Engineer: The target is Sporulation initiation phosphotransferase F from Pirellulales, possibly just one domain of it: MCDSLLIVDDDPDQLDILSRIFPRSDYHVVAVNHPRRALEAASSQQFQVALLDLSLPDMDGMELMQRLQRTQDSLQVIILSGYDYPSSNAKADGAFAVLTKPCSLALLKATVTRALERKVVVSMS

The starting binder is a nanobody: EVQLVESGGGLVQAGESLRLSCAASGSITDIFSMGWYRQPPGKQREGVAAIYRSGYTHYAESVKGRFAISKANAKNTVYLQMNSLRPEDTAVYYCKVTLSDGDYWGQGTQVTVSS

The two are predicted to dock like this:
């Protein structure tokens, strides 16, 4: 079973890079450039992990996280931020993790793996 | 039901300050975030500032360093202190409150900054 990953970033170059590091043989990746498209995707399928850029048009990534988690309460969200966002605040606000851009692709992949491991633990309890 | 009452808008000269407030009333549950959006004349509504449950604040780049968002939890009230106002800050400012059960918007308050 492939894990489903939602990626939301309004920068097309970043969206392309992020889509390529999660191979389609291992992941079902939905990559969109607008929060409205993300909400539409979430209305038709479940996701295990979401990568949300904090700066998005019309609503920020934290607002988008809140809206996605209303209907997908086990969704693990990783916030990608151009600003420092302390990890304790991000976790208290409902994110699994926050990564400050630029971040290494290795760190990003490792963080997704950790988020998937957290999802399994929550489901078993 | 939740109602939002915004106040503090008006006409000011460039370089002056205004303080907006937005009080939420009604069936207030867990507040996820409170914030401000603005709609400049002839343009789309854009985010200005947000404060999340944890106290973390986020600002649009164009207002960073000039605007400060804060909240009074006991009063379910969010404030926007707007300093060093510029003509491009002219807009209708909207309060937004995100609760666990839904999003709520104020009616908007006009801010006009003359040069």
């Amino acid at each position: 079973m492939c894990d489903s990953l939602l990626i939301v970033d309004d920068d097309p170059d970043q969206l392309d890079i992020l889509s390529r590091i999660f191979p389609r043989s291992d992941y079902h990746v939905v990559a969109v450039n607008h929060p409205r498209r993300a909400l539409e995707a979430a209305s038709s399928q479940q996701f295990q992990v979401a990568l949300l850029d904090l700066s998005l048009p019309d609503m920020d990534g934290m607002e988008l996280m809140q809206r996605l988690q209303r209907t997908q309460d086990s969704l693990q969200v990783i916030i990608l931020s151009g600003y420092d966002y302390p990890s304790s605040n991000a976790k208290a606000d409902g994110a699994f993790a926050v990564l400050t851009k630029p971040c290494s692709l290795a760190l990003l992949k490792a963080t997704v793996t950790r988020a998937l491991e957290r999802k399994v633990v929550v489901s078993m309890s | 039901e939740v109602q939002l009452v915004e106040s503090g808008g008006g006409l000011v000269q460039a370089g002056e300050s205004l303080r907006l407030s937005c009080a939420a009333s009604g069936s207030i549950t867990d507040i996820f975030s409170m914030g401000w959006y603005r709609q400049p004349p002839g343009k789309q509504r854009e985010g200005v500032a947000a404060i999340y449950r944890s106290g973390y604040t986020h600002y649009a780049e164009s207002v960073k360093g000039r605007f400060a968002i804060s909240k009074a939890n006991a009063k379910n009230t969010v404030y926007l202190q707007m300093n060093s106002l510029r003509p491009e800050d002219t807009a209708v400012y909207y309060c937004k409150v995100t609760l666990s059960d839904g999003d709520y918007w104020g009616q908007g308050t006009q801010v006009t900054v003359s040069s």

Where do they meet?

Analyst: At a target surface where helical residues, including Met62, Glu63, Gln66, Arg70, Asn89 and Asp93, adjoin loops bearing Asp58, Asp60, Tyr83 and Tyr85. Numbering is sequential along each chain, not an antibody scheme. All structures and binding effects here are computed, and none is measured.

Engineer: What does K96T do in the binder's CDR3?

Analyst: Predicted binding is sharply reduced. Lys96 lies against the target's Glu63 and forms a salt bridge with it. Threonine is short and neutral, and the variant cannot be placed reliably, which suggests the charge pair is an anchor.

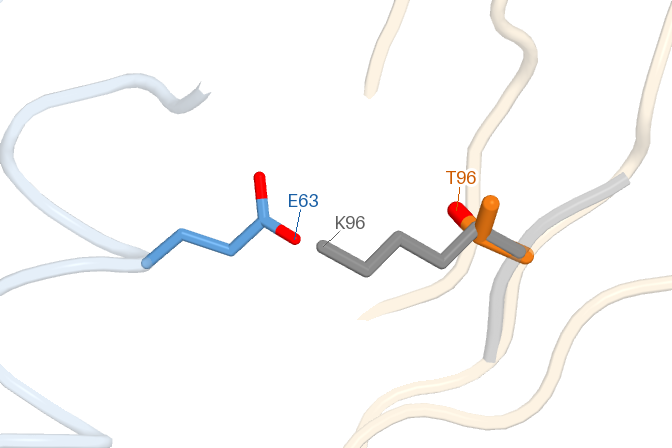
K96T near the target's Glu63, overlaid on the earlier pose, with the old side chain gray, the new one orange and the target blue. These views use one predicted model apiece and draw its polar contacts as dashes; the description keeps to bonds found in a majority of the models.

Engineer: And F32T, in CDR1?

Analyst: It is predicted to bind far worse. Phe32 rests on the target's Met62, Met65 and Gln66, and with threonine the pose becomes uncertain. A small polar side chain probably cannot cover those greasy methionines.

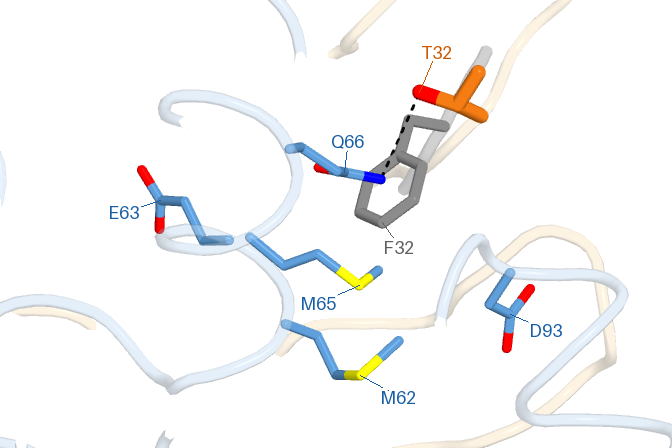
F32T with the target's Met62, Met65 and Gln66.

Engineer: How does T98G fare in CDR3?

Analyst: Predicted affinity falls. Thr98 only grazes the target's Glu63, Gln66 and Arg70, and glycine grazes just Arg70. Elsewhere, Phe32 leaves the target's Met62, and the binder's Tyr56 loses contacts with Asp84 and Asn89. Glycine may loosen a loop that helps seat the binder.

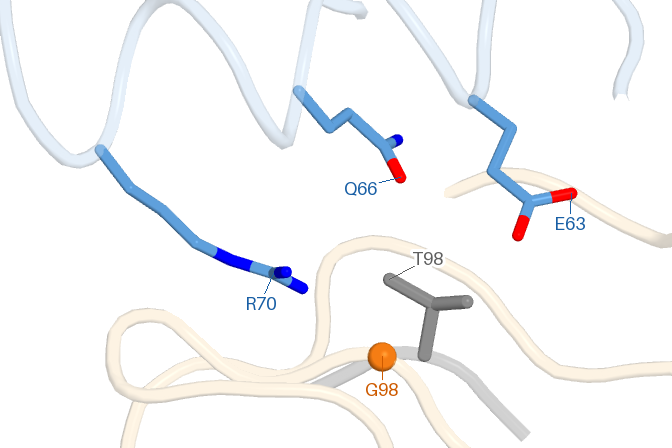
T98G with the target's Glu63, Gln66 and Arg70.

Engineer: What about Y52T, in CDR2?

Analyst: Predicted binding is greatly reduced. Tyr52 hydrogen-bonds to the target's Asp60 and lies against both it and Met62. With threonine, no dependable pose emerges. It keeps a hydroxyl but probably lacks the reach and surface of the ring.

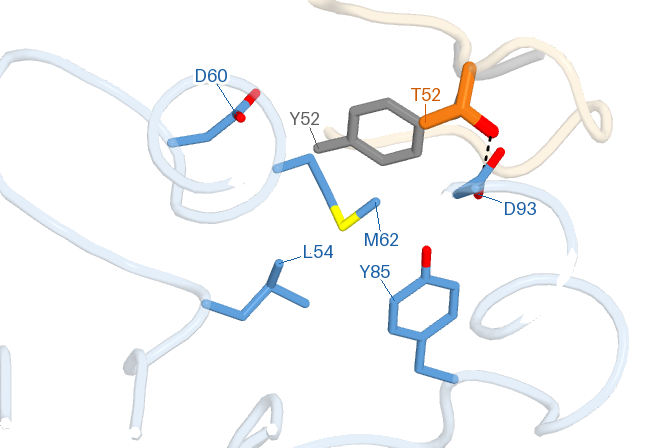
Y52T with the target's Asp60, Met62 and Tyr85.

Engineer: What comes of G102S in CDR3?

Analyst: Predicted binding is improved. Gly102 hardly meets the target's Arg70, whereas Ser102 hydrogen-bonds to it through the backbone, and the binder's Ser100 gains a backbone bond to Gln66. Serine may favor a loop shape that faces this helix. The variant becomes the working design.

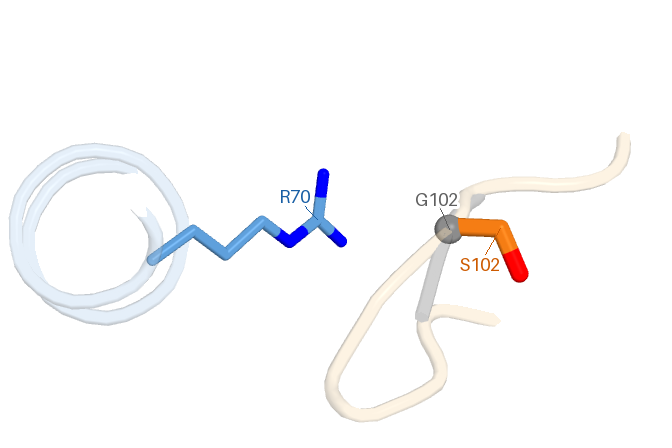
G102S with the target's Arg70.

Engineer: And S100D, in the same loop?

Analyst: Predicted affinity rises, so it is carried forward. Ser100 makes backbone hydrogen bonds to the target's Gln66 and Arg70, and aspartate keeps only the Arg70 bond. The binder's Tyr56 also settles against Asp84. A negative charge near the arginine plausibly helps, though no salt bridge from Asp100 appears at this step.

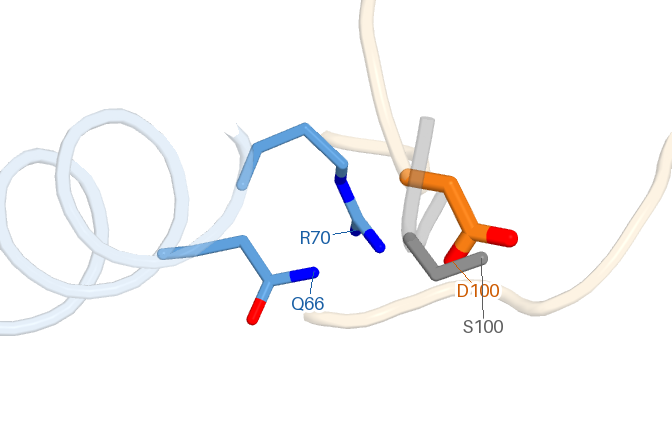
S100D with the target's Gln66 and Arg70.

Engineer: What does T57L do in CDR2?

Analyst: It is predicted to bind better and joins the working design. Neither threonine nor leucine keeps steady contact with the target. Elsewhere, the binder's Tyr37 comes against Glu63 and its Arg53 backbone bonds to Asp93, while Tyr56 leaves Asp84. The contacts offer no direct explanation.

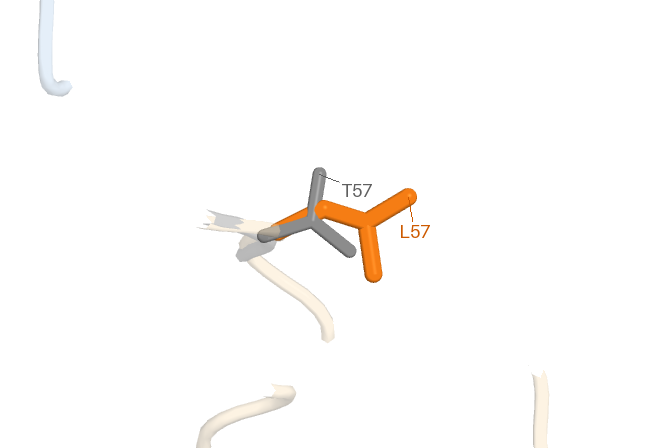
T57L, with no target residue near enough to draw.

Engineer: What happens with Y52N?

Analyst: Predicted affinity falls steeply. Tyr52 now lies against the target's Tyr85 as well as Met62 and Asp60, still hydrogen-bonding to the aspartate. Asparagine leaves the pose uncertain. As with threonine, a polar group on a short side chain seems insufficient.

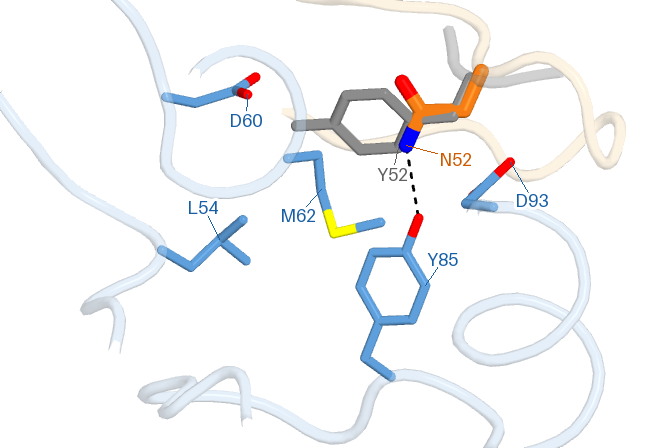
Y52N with the target's Asp60, Met62 and Tyr85.

Engineer: And F32K?

Analyst: Predicted binding is much reduced. Phe32 covers the target's Met62, Met65, Gln66 and Asp93, but lysine merely brushes Gln66. The pose shifts: among other changes, the binder's Gly47 bonds backbone to backbone with Asp58, while Tyr37 loses its contacts with Asp58 and Asp60. Both replacements suggest that position 32 needs a broad hydrophobic face.

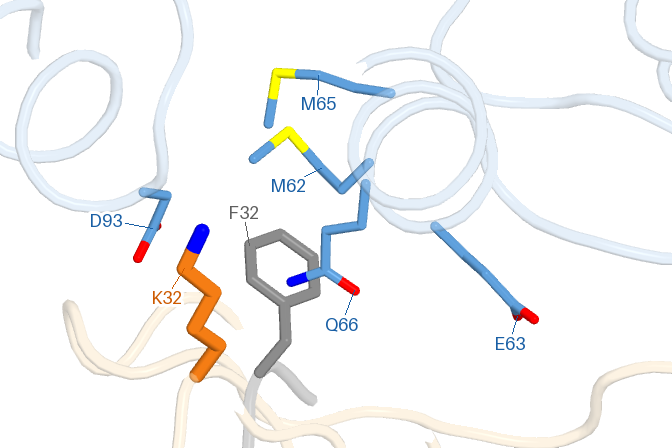
F32K with the target's Met62, Met65, Gln66 and Asp93.

Engineer: How about D101A, in CDR3?

Analyst: Predicted binding is essentially unchanged, and the working design keeps Asp101. The aspartate only skims the target's Arg70. Alanine bonds to that arginine through its backbone, but the binder's Ser102 loses its equivalent bond, while Arg45 gains a backbone bond to the target's Asp58. The exchanges appear to cancel.

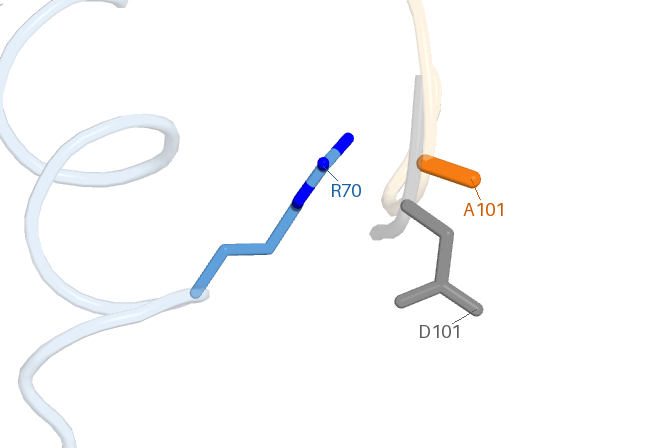
D101A with the target's Arg70.

Engineer: What does Y56G do in CDR2?

Analyst: Predicted affinity rises substantially, and the substitution is kept. Tyr56 hydrogen-bonds to the backbone of the target's Asp84 and lies against Tyr85, Pro86 and Asn89, whereas glycine only brushes Tyr85 and Asn89. Yet the binder's Ser54 gains a hydrogen bond to the Asn89 backbone and His58 gains one to Tyr83, though Arg53 and Ser102 lose backbone bonds. Removing the ring may let its neighbors sit better.

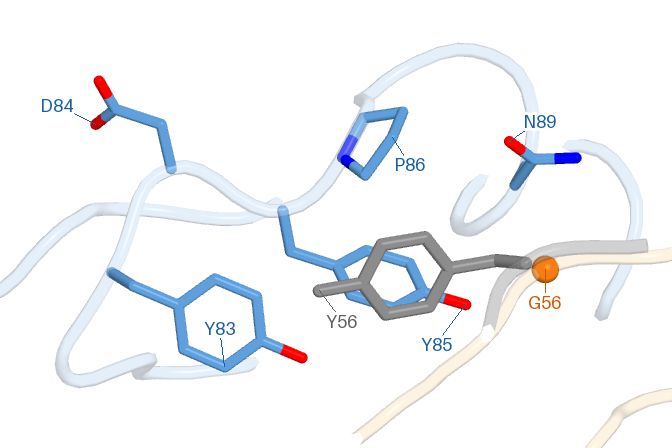
Y56G with the target's Tyr83, Asp84, Tyr85, Pro86 and Asn89.

Engineer: And Y59R, further along CDR2?

Analyst: Predicted affinity stays about level, so Tyr59 remains. Tyrosine and arginine each make only glancing contact with the target's Tyr83, which fits a position at the edge of the interface.

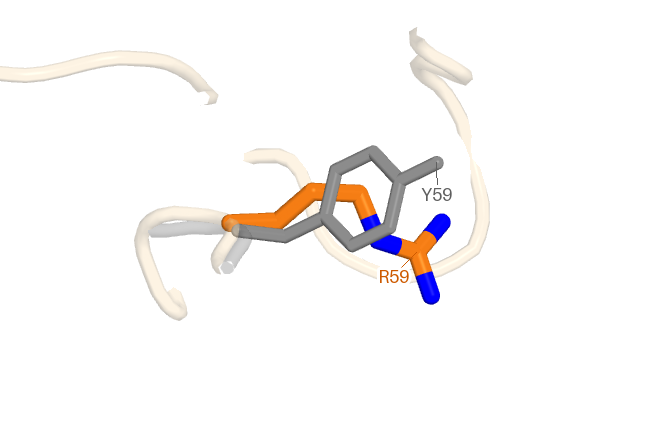
Y59R, with no target residue close enough to show.

Engineer: What about Y52R?

Analyst: It is predicted to bind worse. Arginine forms salt bridges with the target's Asp60 and Glu63 and lies against Met62 and Asp93, but lacks tyrosine's contact with Tyr85. Its length may explain why it holds a pose where threonine and asparagine do not, yet the ring apparently fits better.

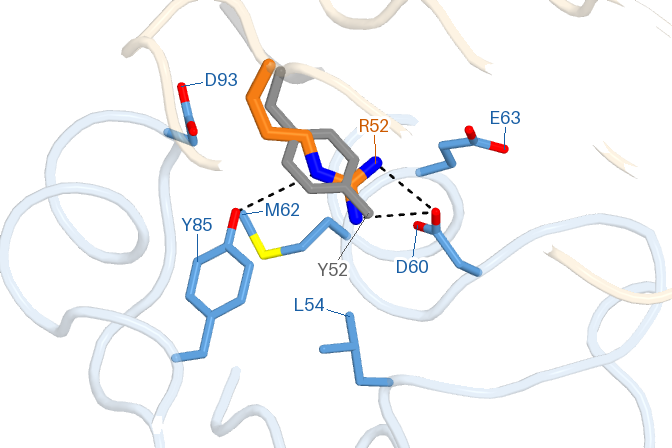
Y52R with the target's Asp60, Met62, Glu63, Tyr85 and Asp93.

Engineer: How does G56E fare?

Analyst: Predicted binding is heavily reduced. Where glycine makes little contact, glutamate leans on the target's Tyr85 and hydrogen-bonds to Asn89, but the binder's Ser54 loses its hydrogen bonds to Asn89. Taken with the tyrosine result, this suggests that a sizable side chain here interferes with Ser54.

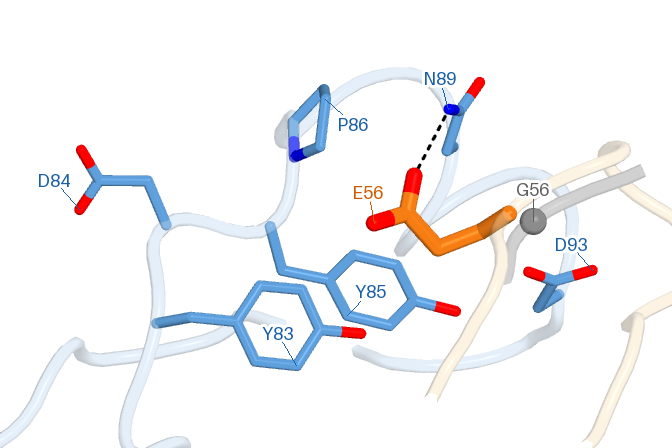
G56E with the target's Tyr85, Asn89 and Asp93.

Engineer: And S54D, in the same loop?

Analyst: Predicted affinity falls a long way. Ser54 hydrogen-bonds to the target's Asn89 and Asp93 through both side chain and backbone. Aspartate keeps only its backbone bond to Asn89 and presses against Ala92 and Asp93. Lost bonds and repulsion from Asp93 probably outweigh a new bond from the binder's Thr98 to Glu63.

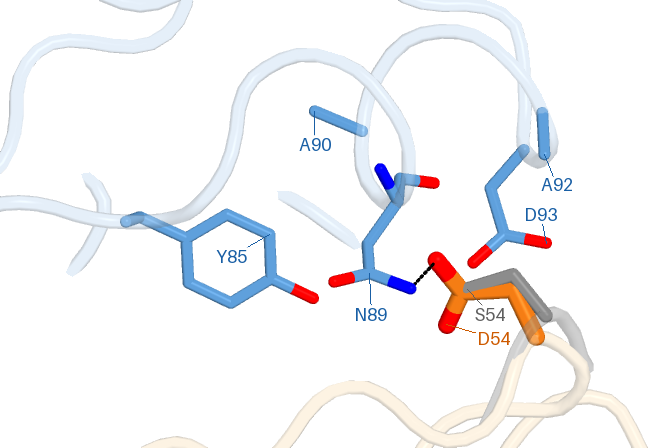
S54D with the target's Asn89, Ala92 and Asp93.

Engineer: What does G55D do next door?

Analyst: Predicted binding is about unchanged, and Gly55 stays. Either residue scarcely reaches the target's Asn89, so the charge is probably tolerated because it lies clear of the interface.

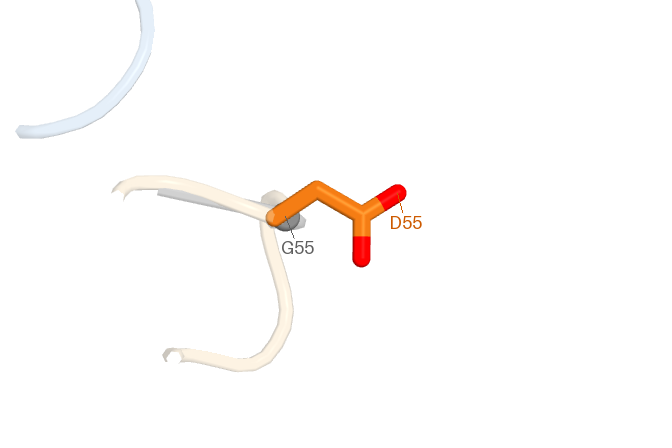
G55D, with no target residue within drawing range.

Engineer: Which design comes out best overall?

Analyst: The one carrying G102S, S100D, T57L and Y56G: EVQLVESGGGLVQAGESLRLSCAASGSITDIFSMGWYRQPPGKQREGVAAIYRSGGLHYAESVKGRFAISKANAKNTVYLQMNSLRPEDTAVYYCKVTLDDSDYWGQGTQVTVSS

It is predicted to bind far better than the starting nanobody, and its modelled interface is confident.

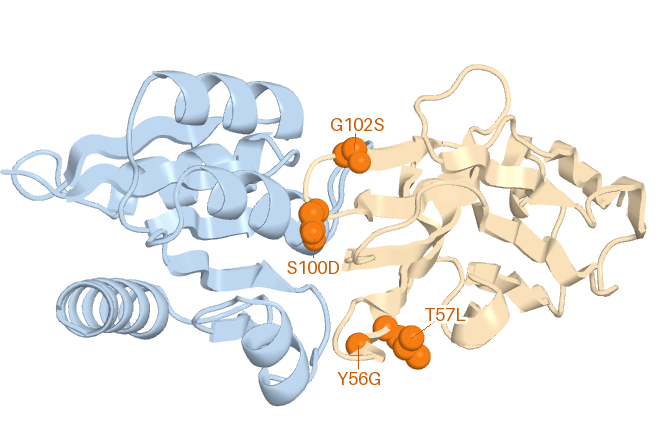
The final complex, target pale blue and binder pale orange, with side chains that differ from the start as orange spheres.

Engineer: So what does this target want from a binder?

Analyst: The predictions favor aromatic cover for the target's Met62, supplied by the binder's Phe32 and by Tyr52, which also bonds to Asp60. They favor a positive Lys96 against Glu63, a small neutral Ser54 bonding to Asn89 and Asp93, and glycine at 56 to leave it room. In CDR3 they favor Ser102 and an acidic Asp100, which forms a salt bridge with the target's Arg70 in the final model. Leu57 helps for unclear reasons.

The final interface also includes the binder's Tyr37 with Asp60 and Glu63, Arg45 with Asp58, His58 with Tyr83, and Asp103 with Arg67, though no step varies those binder residues. Binder positions 55, 59 and 101 tolerate the substitutions tried. The predictions argue against losing the ring at 32 or 52, removing the charge at 96, glycine at 98, bulk at 56, and an acid at 54 facing the target's Asp93.